# Nanobody mutants against Cx9C motif-containing protein 4

The target was mitochondrial Cx9C motif-containing protein 4 from Agaricomycetes.

Target sequence: MPKVRSIPQKSPPPQPTHSLLSQNPEACQTEACDLQSCLGKNTYTPEKCEHHLKRLYLCCQKMHKEGGDKAQSTACPQSNVVTRWLKDHP

Starting nanobody, numbered sequentially: QVQLQESGGGLVQAGDSLRLSCTTSGSTSNILTMGWFRQAPGEEREFGASIFGTGFTNYADSVKGRFTISRDNAKNTVYLQMNSLKAEDTAVYYCAALSIRSKRFSLRWSYWGQGTQVTVSS

All structures and outcomes here are model predictions, and none was checked by experiment.

## CDR3 and the target's Leu53 and Trp85

The first mutant combined I100L and L107A. The binder's Ile100 had rested against target Leu53 and Trp85, and its Leu107 against Pro46, Cys49, Glu50 and Leu53. Predicted binding was severely impaired, with no reliable pose. Alanine probably left a hydrophobic gap, although the leucine's different branching may also have mattered.

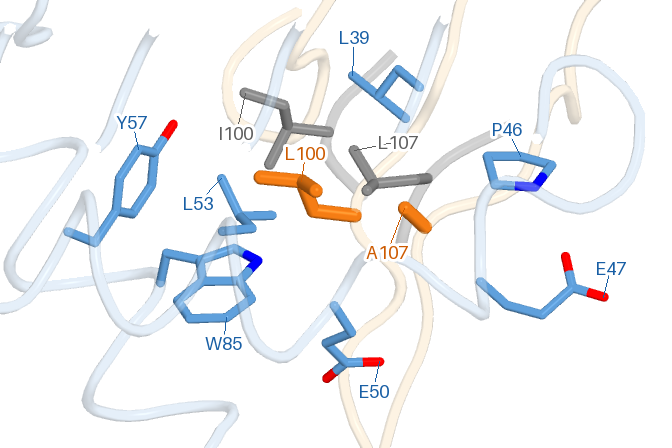
I100L and L107A near Pro46, Glu50, Leu53 and Trp85, with old side chains gray, new ones orange and target residues blue. The close-ups each come from a single predicted structure, whose polar contacts are dashed; some don't hold up in repeat predictions, and the text doesn't count them.

I100V alone shortened the side chain facing target Leu53 and Trp85. With it, the binder was expected to attach more firmly, and this mutant became the current lead. The pose shifted, and Val100 kept both partners while reaching target Tyr57. A smaller β-branched residue perhaps let the loop settle more closely.

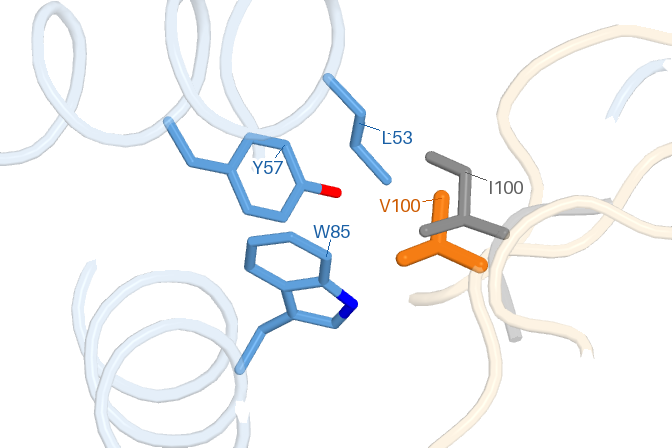
I100V with target Leu53, Tyr57 and Trp85.

S102D put a charge on a binder serine that only grazed target His89. It seemed not to matter for predicted binding. Asp102 formed a salt bridge with target Arg84 but also lay near Asp88, so attraction and repulsion may have cancelled.

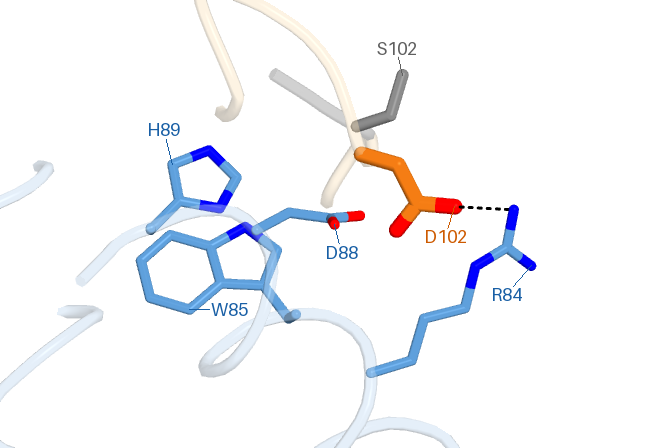
S102D with target Arg84, Trp85, Asp88 and His89.

## CDR2 at Gln36, and the CDR3 contacts

F52L and F56I replaced the binder's CDR2 phenylalanines, both lying against target Gln36, with Phe52 also touching Leu39. The pair was computed to be detrimental. Both new residues still met Gln36, but the Leu39 contact disappeared, as did a hydrogen bond from binder Ser106 to target Trp85. The smaller side chains may have covered less surface in this pose.

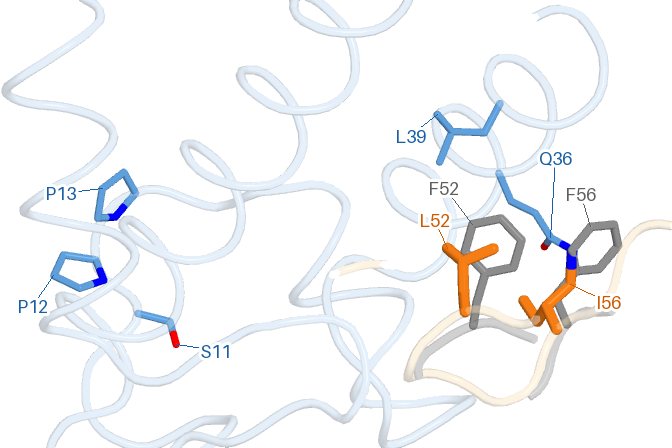
F52L and F56I near target Gln36 and Leu39.

K103S shortened a binder lysine whose backbone hydrogen-bonded to target His89. According to the prediction, the binder held the target no better or worse. Serine kept the bond, as expected for a main-chain interaction.

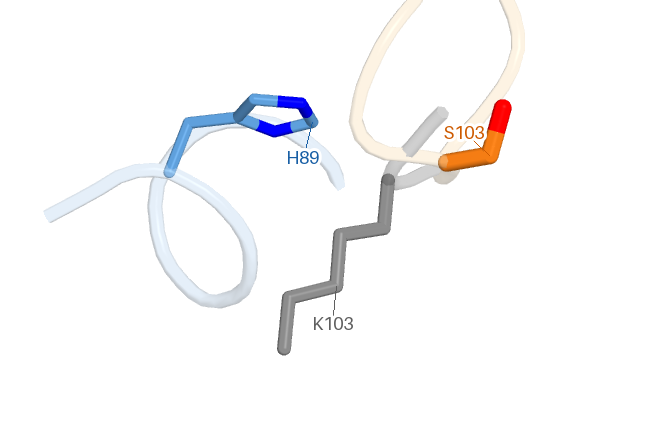
K103S beside target His89.

F52Y and F56Q made the binder residues against target Gln36 and Leu39 more polar. Modelled binding was essentially unchanged. Tyr52 retained both partners and Gln56 still touched Gln36, suggesting that position 56 did not need a ring in this pose.

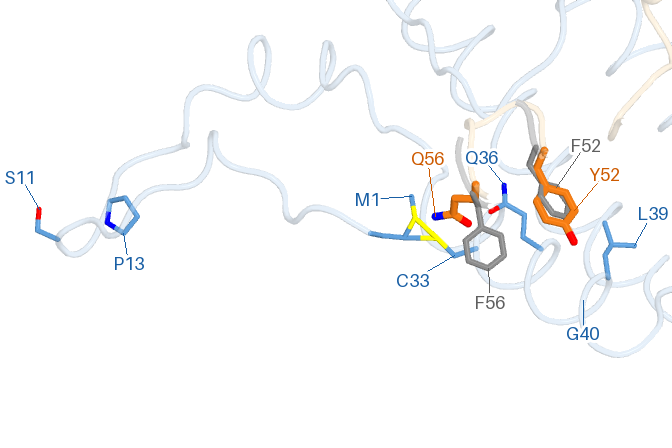
F52Y and F56Q near target Cys33, Gln36, Leu39 and Gly40.

L98S and S106D came next. Binder Leu98 had sat against target Leu39 and Pro46, while Ser106 hydrogen-bonded to Glu50, Trp85 and His89. This mutant was predicted to attach far less firmly, and no dependable pose emerged. Losing a hydrophobic contact and placing an acid beside Glu50 were both plausible causes.

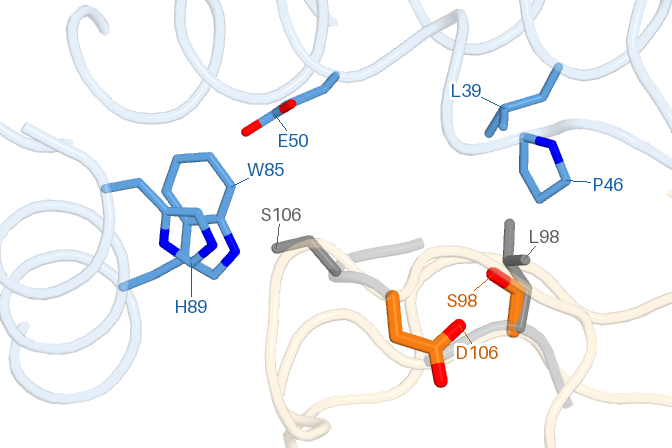
L98S and S106D with target Leu39, Pro46, Glu50, Trp85 and His89.

F56W enlarged the binder ring at target Gln36, and the accompanying W109L removed an indole that leaned on target Pro46 and hydrogen-bonded to the Thr43 backbone. Together they seemed to hurt predicted binding badly, leaving the pose uncertain. A leucine side chain cannot donate that bond, but crowding by Trp56 could not be excluded.

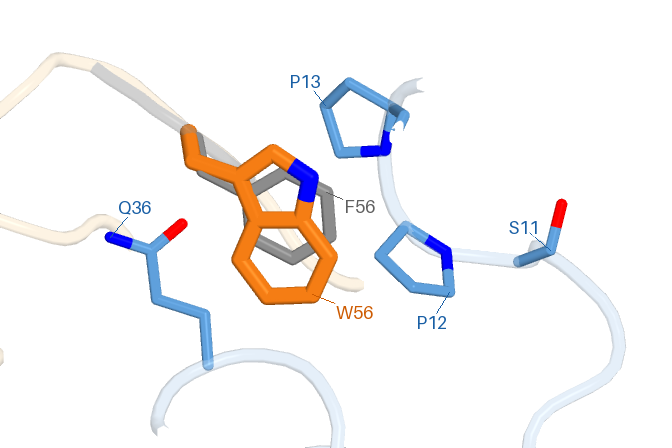
F56W laid onto the earlier design's pose, near target Ser11, Pro12, Pro13 and Gln36.

F105W enlarged a binder residue that only brushed target Glu50. The mutation was computed to be neutral. Tryptophan made the same glancing contact, so its extra surface probably went unused.

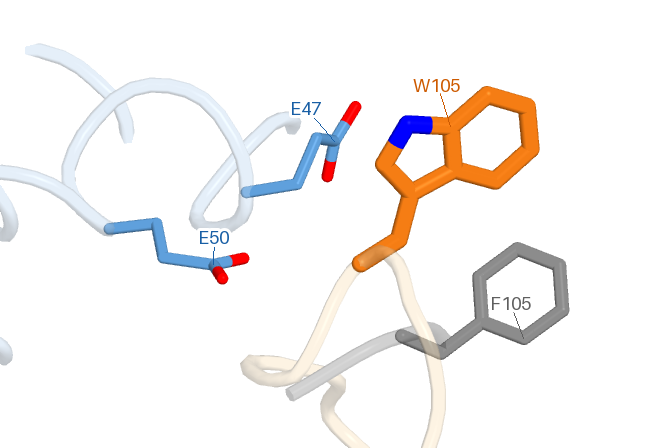
F105W near target Glu47 and Glu50.

## CDR2 along the target helix

F56M, made on a current lead still carrying only I100V, exchanged the ring at target Gln36 for a flexible chain. The prediction had it holding the target about equally well. In a shifted pose, Met56 added target Cys33, while backbone hydrogen bonds from binder Lys103 to His89 and binder Ser106 to Glu50 were lost, perhaps offsetting the gain.

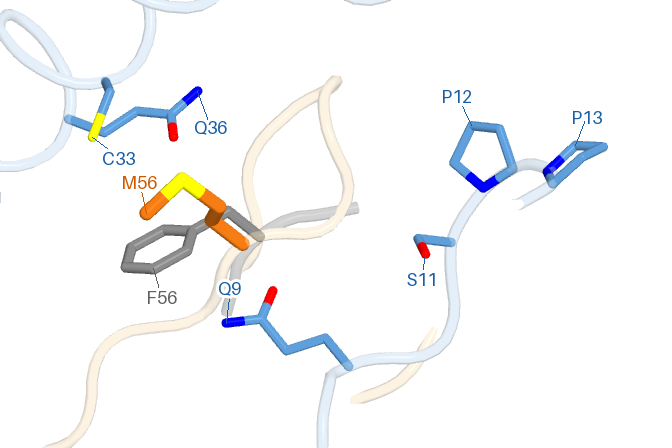
F56M with target Pro13, Cys33 and Gln36.

G55R added a long, basic side chain where the binder had made no persistent contact. Predicted binding improved, and the mutation joined the current lead. Arg55 only skimmed target Glu26 and Gln29, which hardly explained the result. The pose moved, however: binder Leu32 gained target Leu53, and Phe52 gained Ala32 and Leu35, although binder Thr54 and Ser106 lost their hydrogen bonds to Gln36 and Trp85. The benefit may have come from this repacking.

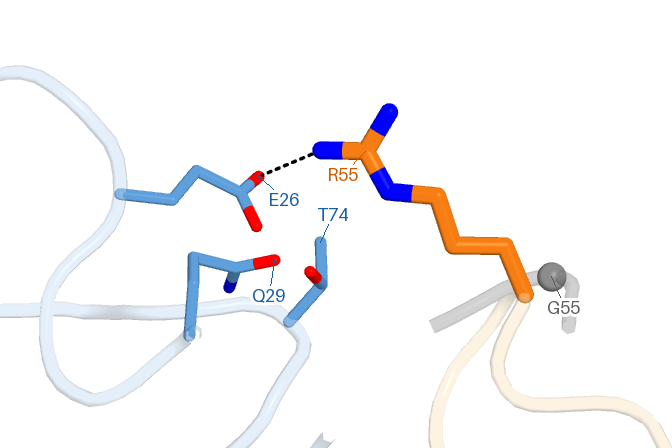
G55R near target Glu26, Gln29 and Thr74.

F52T and N58Y were tried together. Binder Phe52 now covered target Ala32, Leu35, Gln36 and Leu39, while Asn58 touched Gly40 and hydrogen-bonded to the Gln36 backbone. The mutant was expected to attach much less firmly. Thr52 gained a hydrogen bond to Gln36 but gave up the other partners, Tyr58 kept only Gly40, and binder Leu32 left Leu53. Lost hydrophobic cover and the missing backbone bond could each have contributed.

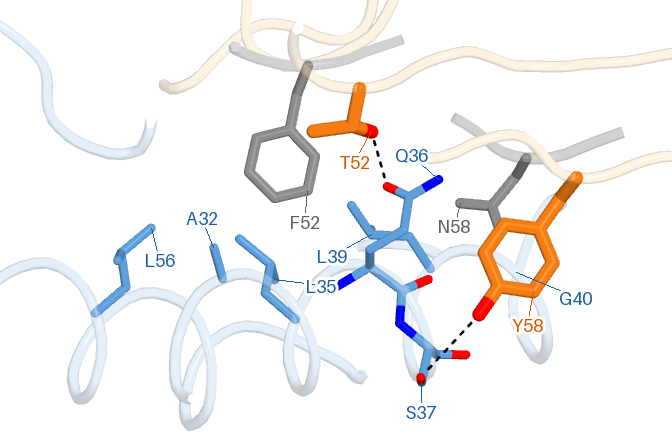
F52T and N58Y with target Ala32, Leu35, Gln36, Leu39 and Gly40.

## The CDR3 rim and CDR1

S102T added a methyl group to a binder serine in faint contact with target Asp88 and His89. It made no apparent difference to modelled binding. Thr102 settled against Asp88, probably too peripheral a contact to count for much.

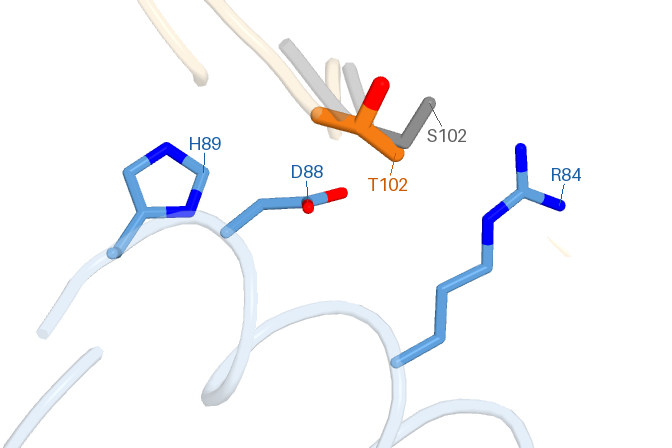
S102T with target Arg84, Asp88 and His89.

L32I moved the branch point of the binder's CDR1 leucine, which lay against target Leu53. This was predicted to be detrimental. Ile32 still reached Leu53, but binder Val100 no longer did, and a new backbone hydrogen bond from binder Leu107 to Glu50 apparently did not compensate. Shape seemed to matter here as well as hydrophobicity.

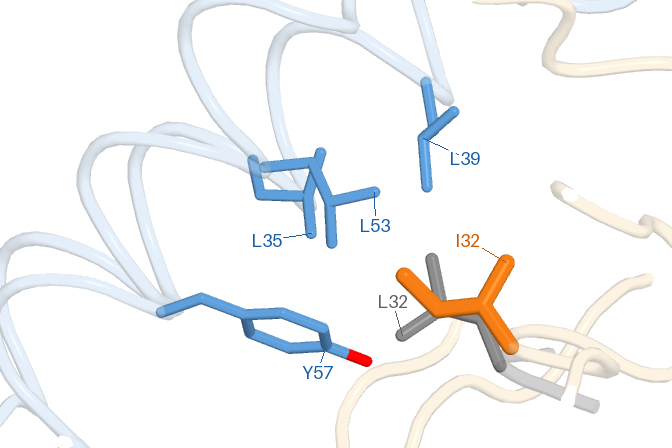
L32I with target Leu35, Leu39, Leu53 and Tyr57.

## CDR2 and the region around Glu26

F52L and F56Y were made on the current lead carrying I100V and G55R. Binder Phe52 covered target Ala32, Leu35, Gln36 and Leu39, and Phe56 touched Ala32, Cys33, Gln36 and Ala75. The pair was computed to make the binder better at holding the target, and both were kept.

In a shifted pose, Leu52 met Leu35, Gln36 and Ala75. Tyr56 extended its reach to Leu21, Glu26 and Gln29, hydrogen-bonding to Glu26 and, through the backbone, to Gln36. Binder Ser50 and Thr54 gained hydrogen bonds to target Gln36 and Thr74, though Thr57 lost its bond to Gln36. Since F52L had fared worse alongside F56I, before Arg55 was present, its effect probably depended on its neighbours.

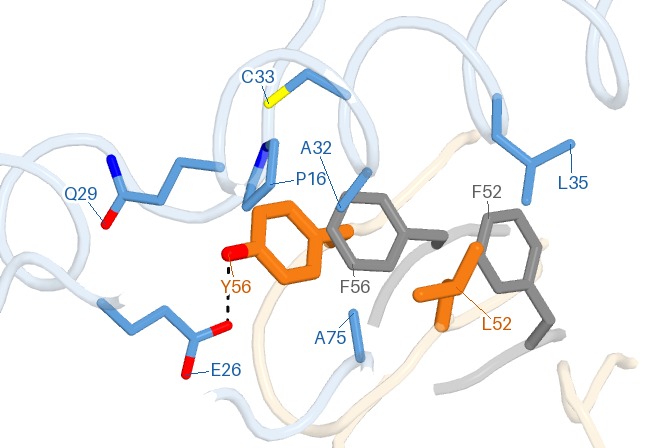
F52L and F56Y with target Glu26, Gln29, Ala32, Cys33, Leu35 and Ala75.

R55T and R101S removed a pair of binder arginines. Arg55 by now lay against target Leu21, hydrogen-bonded to the Asn24 backbone and formed a salt bridge with Glu26, while Arg101 made a backbone hydrogen bond to Trp85. Predicted binding was about unchanged, and the current lead stood. Thr55 had no lasting contact, but Ser101 kept the Trp85 bond. As the pose shifted, binder Lys103 and Leu107 gained backbone hydrogen bonds to target His89 and Glu50. These may have compensated, or the salt bridge may have been worth little.

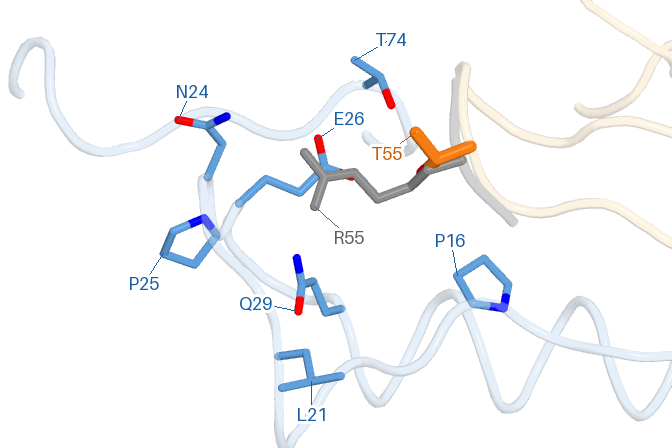
R55T near target Leu21, Asn24, Glu26 and Gln29.

## What the target asks of a binder

The best design carried F52L, G55R, F56Y and I100V. It had a confidently modelled interface and was predicted to bind far better than the starting nanobody.

Its sequence: QVQLQESGGGLVQAGDSLRLSCTTSGSTSNILTMGWFRQAPGEEREFGASILGTRYTNYADSVKGRFTISRDNAKNTVYLQMNSLKAEDTAVYYCAALSVRSKRFSLRWSYWGQGTQVTVSS

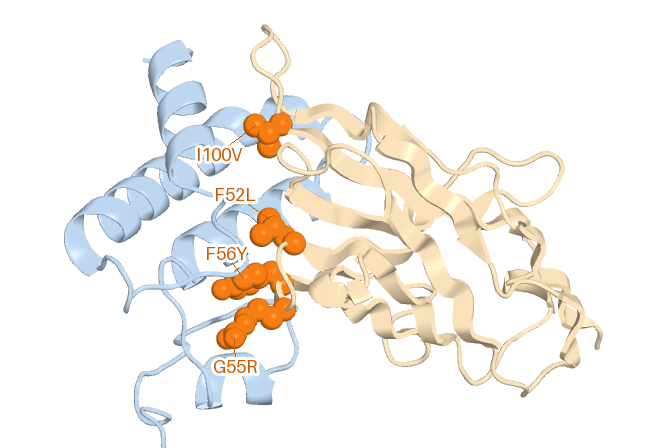
The whole final complex, with the target pale blue, the binder pale orange and side chains that differ from the start as orange spheres.

The predictions favored well-fitted hydrophobic side chains over target Leu35, Leu39, Pro46, Leu53 and Trp85. Binder Leu32, Leu98, Val100 and Leu107 supplied these, with leucine preferred to isoleucine at 32 and valine preferred to isoleucine at 100. Trp109 and the unmutated framework residues Phe37 and Phe47 engaged the stretch around target Thr43, Tyr44 and Pro46, while the small, uncharged Ser106 hydrogen-bonded to Glu50, Trp85 and His89.

In CDR2, they favored Leu52 paired with Tyr56, whose ring could lie along the target helix while hydrogen-bonding to Glu26. Arginine was preferred to glycine at 55, although its salt bridge appeared dispensable. Binder positions 101, 102, 103 and 105 tolerated the substitutions tried.

The predictions argued against shrinking Leu98, Leu107 or Trp109, putting an acid at 106, or combining a small polar residue at 52 with a bulky one at 58. Each of these warnings came from a double mutant, so they apply most securely to the combinations tried.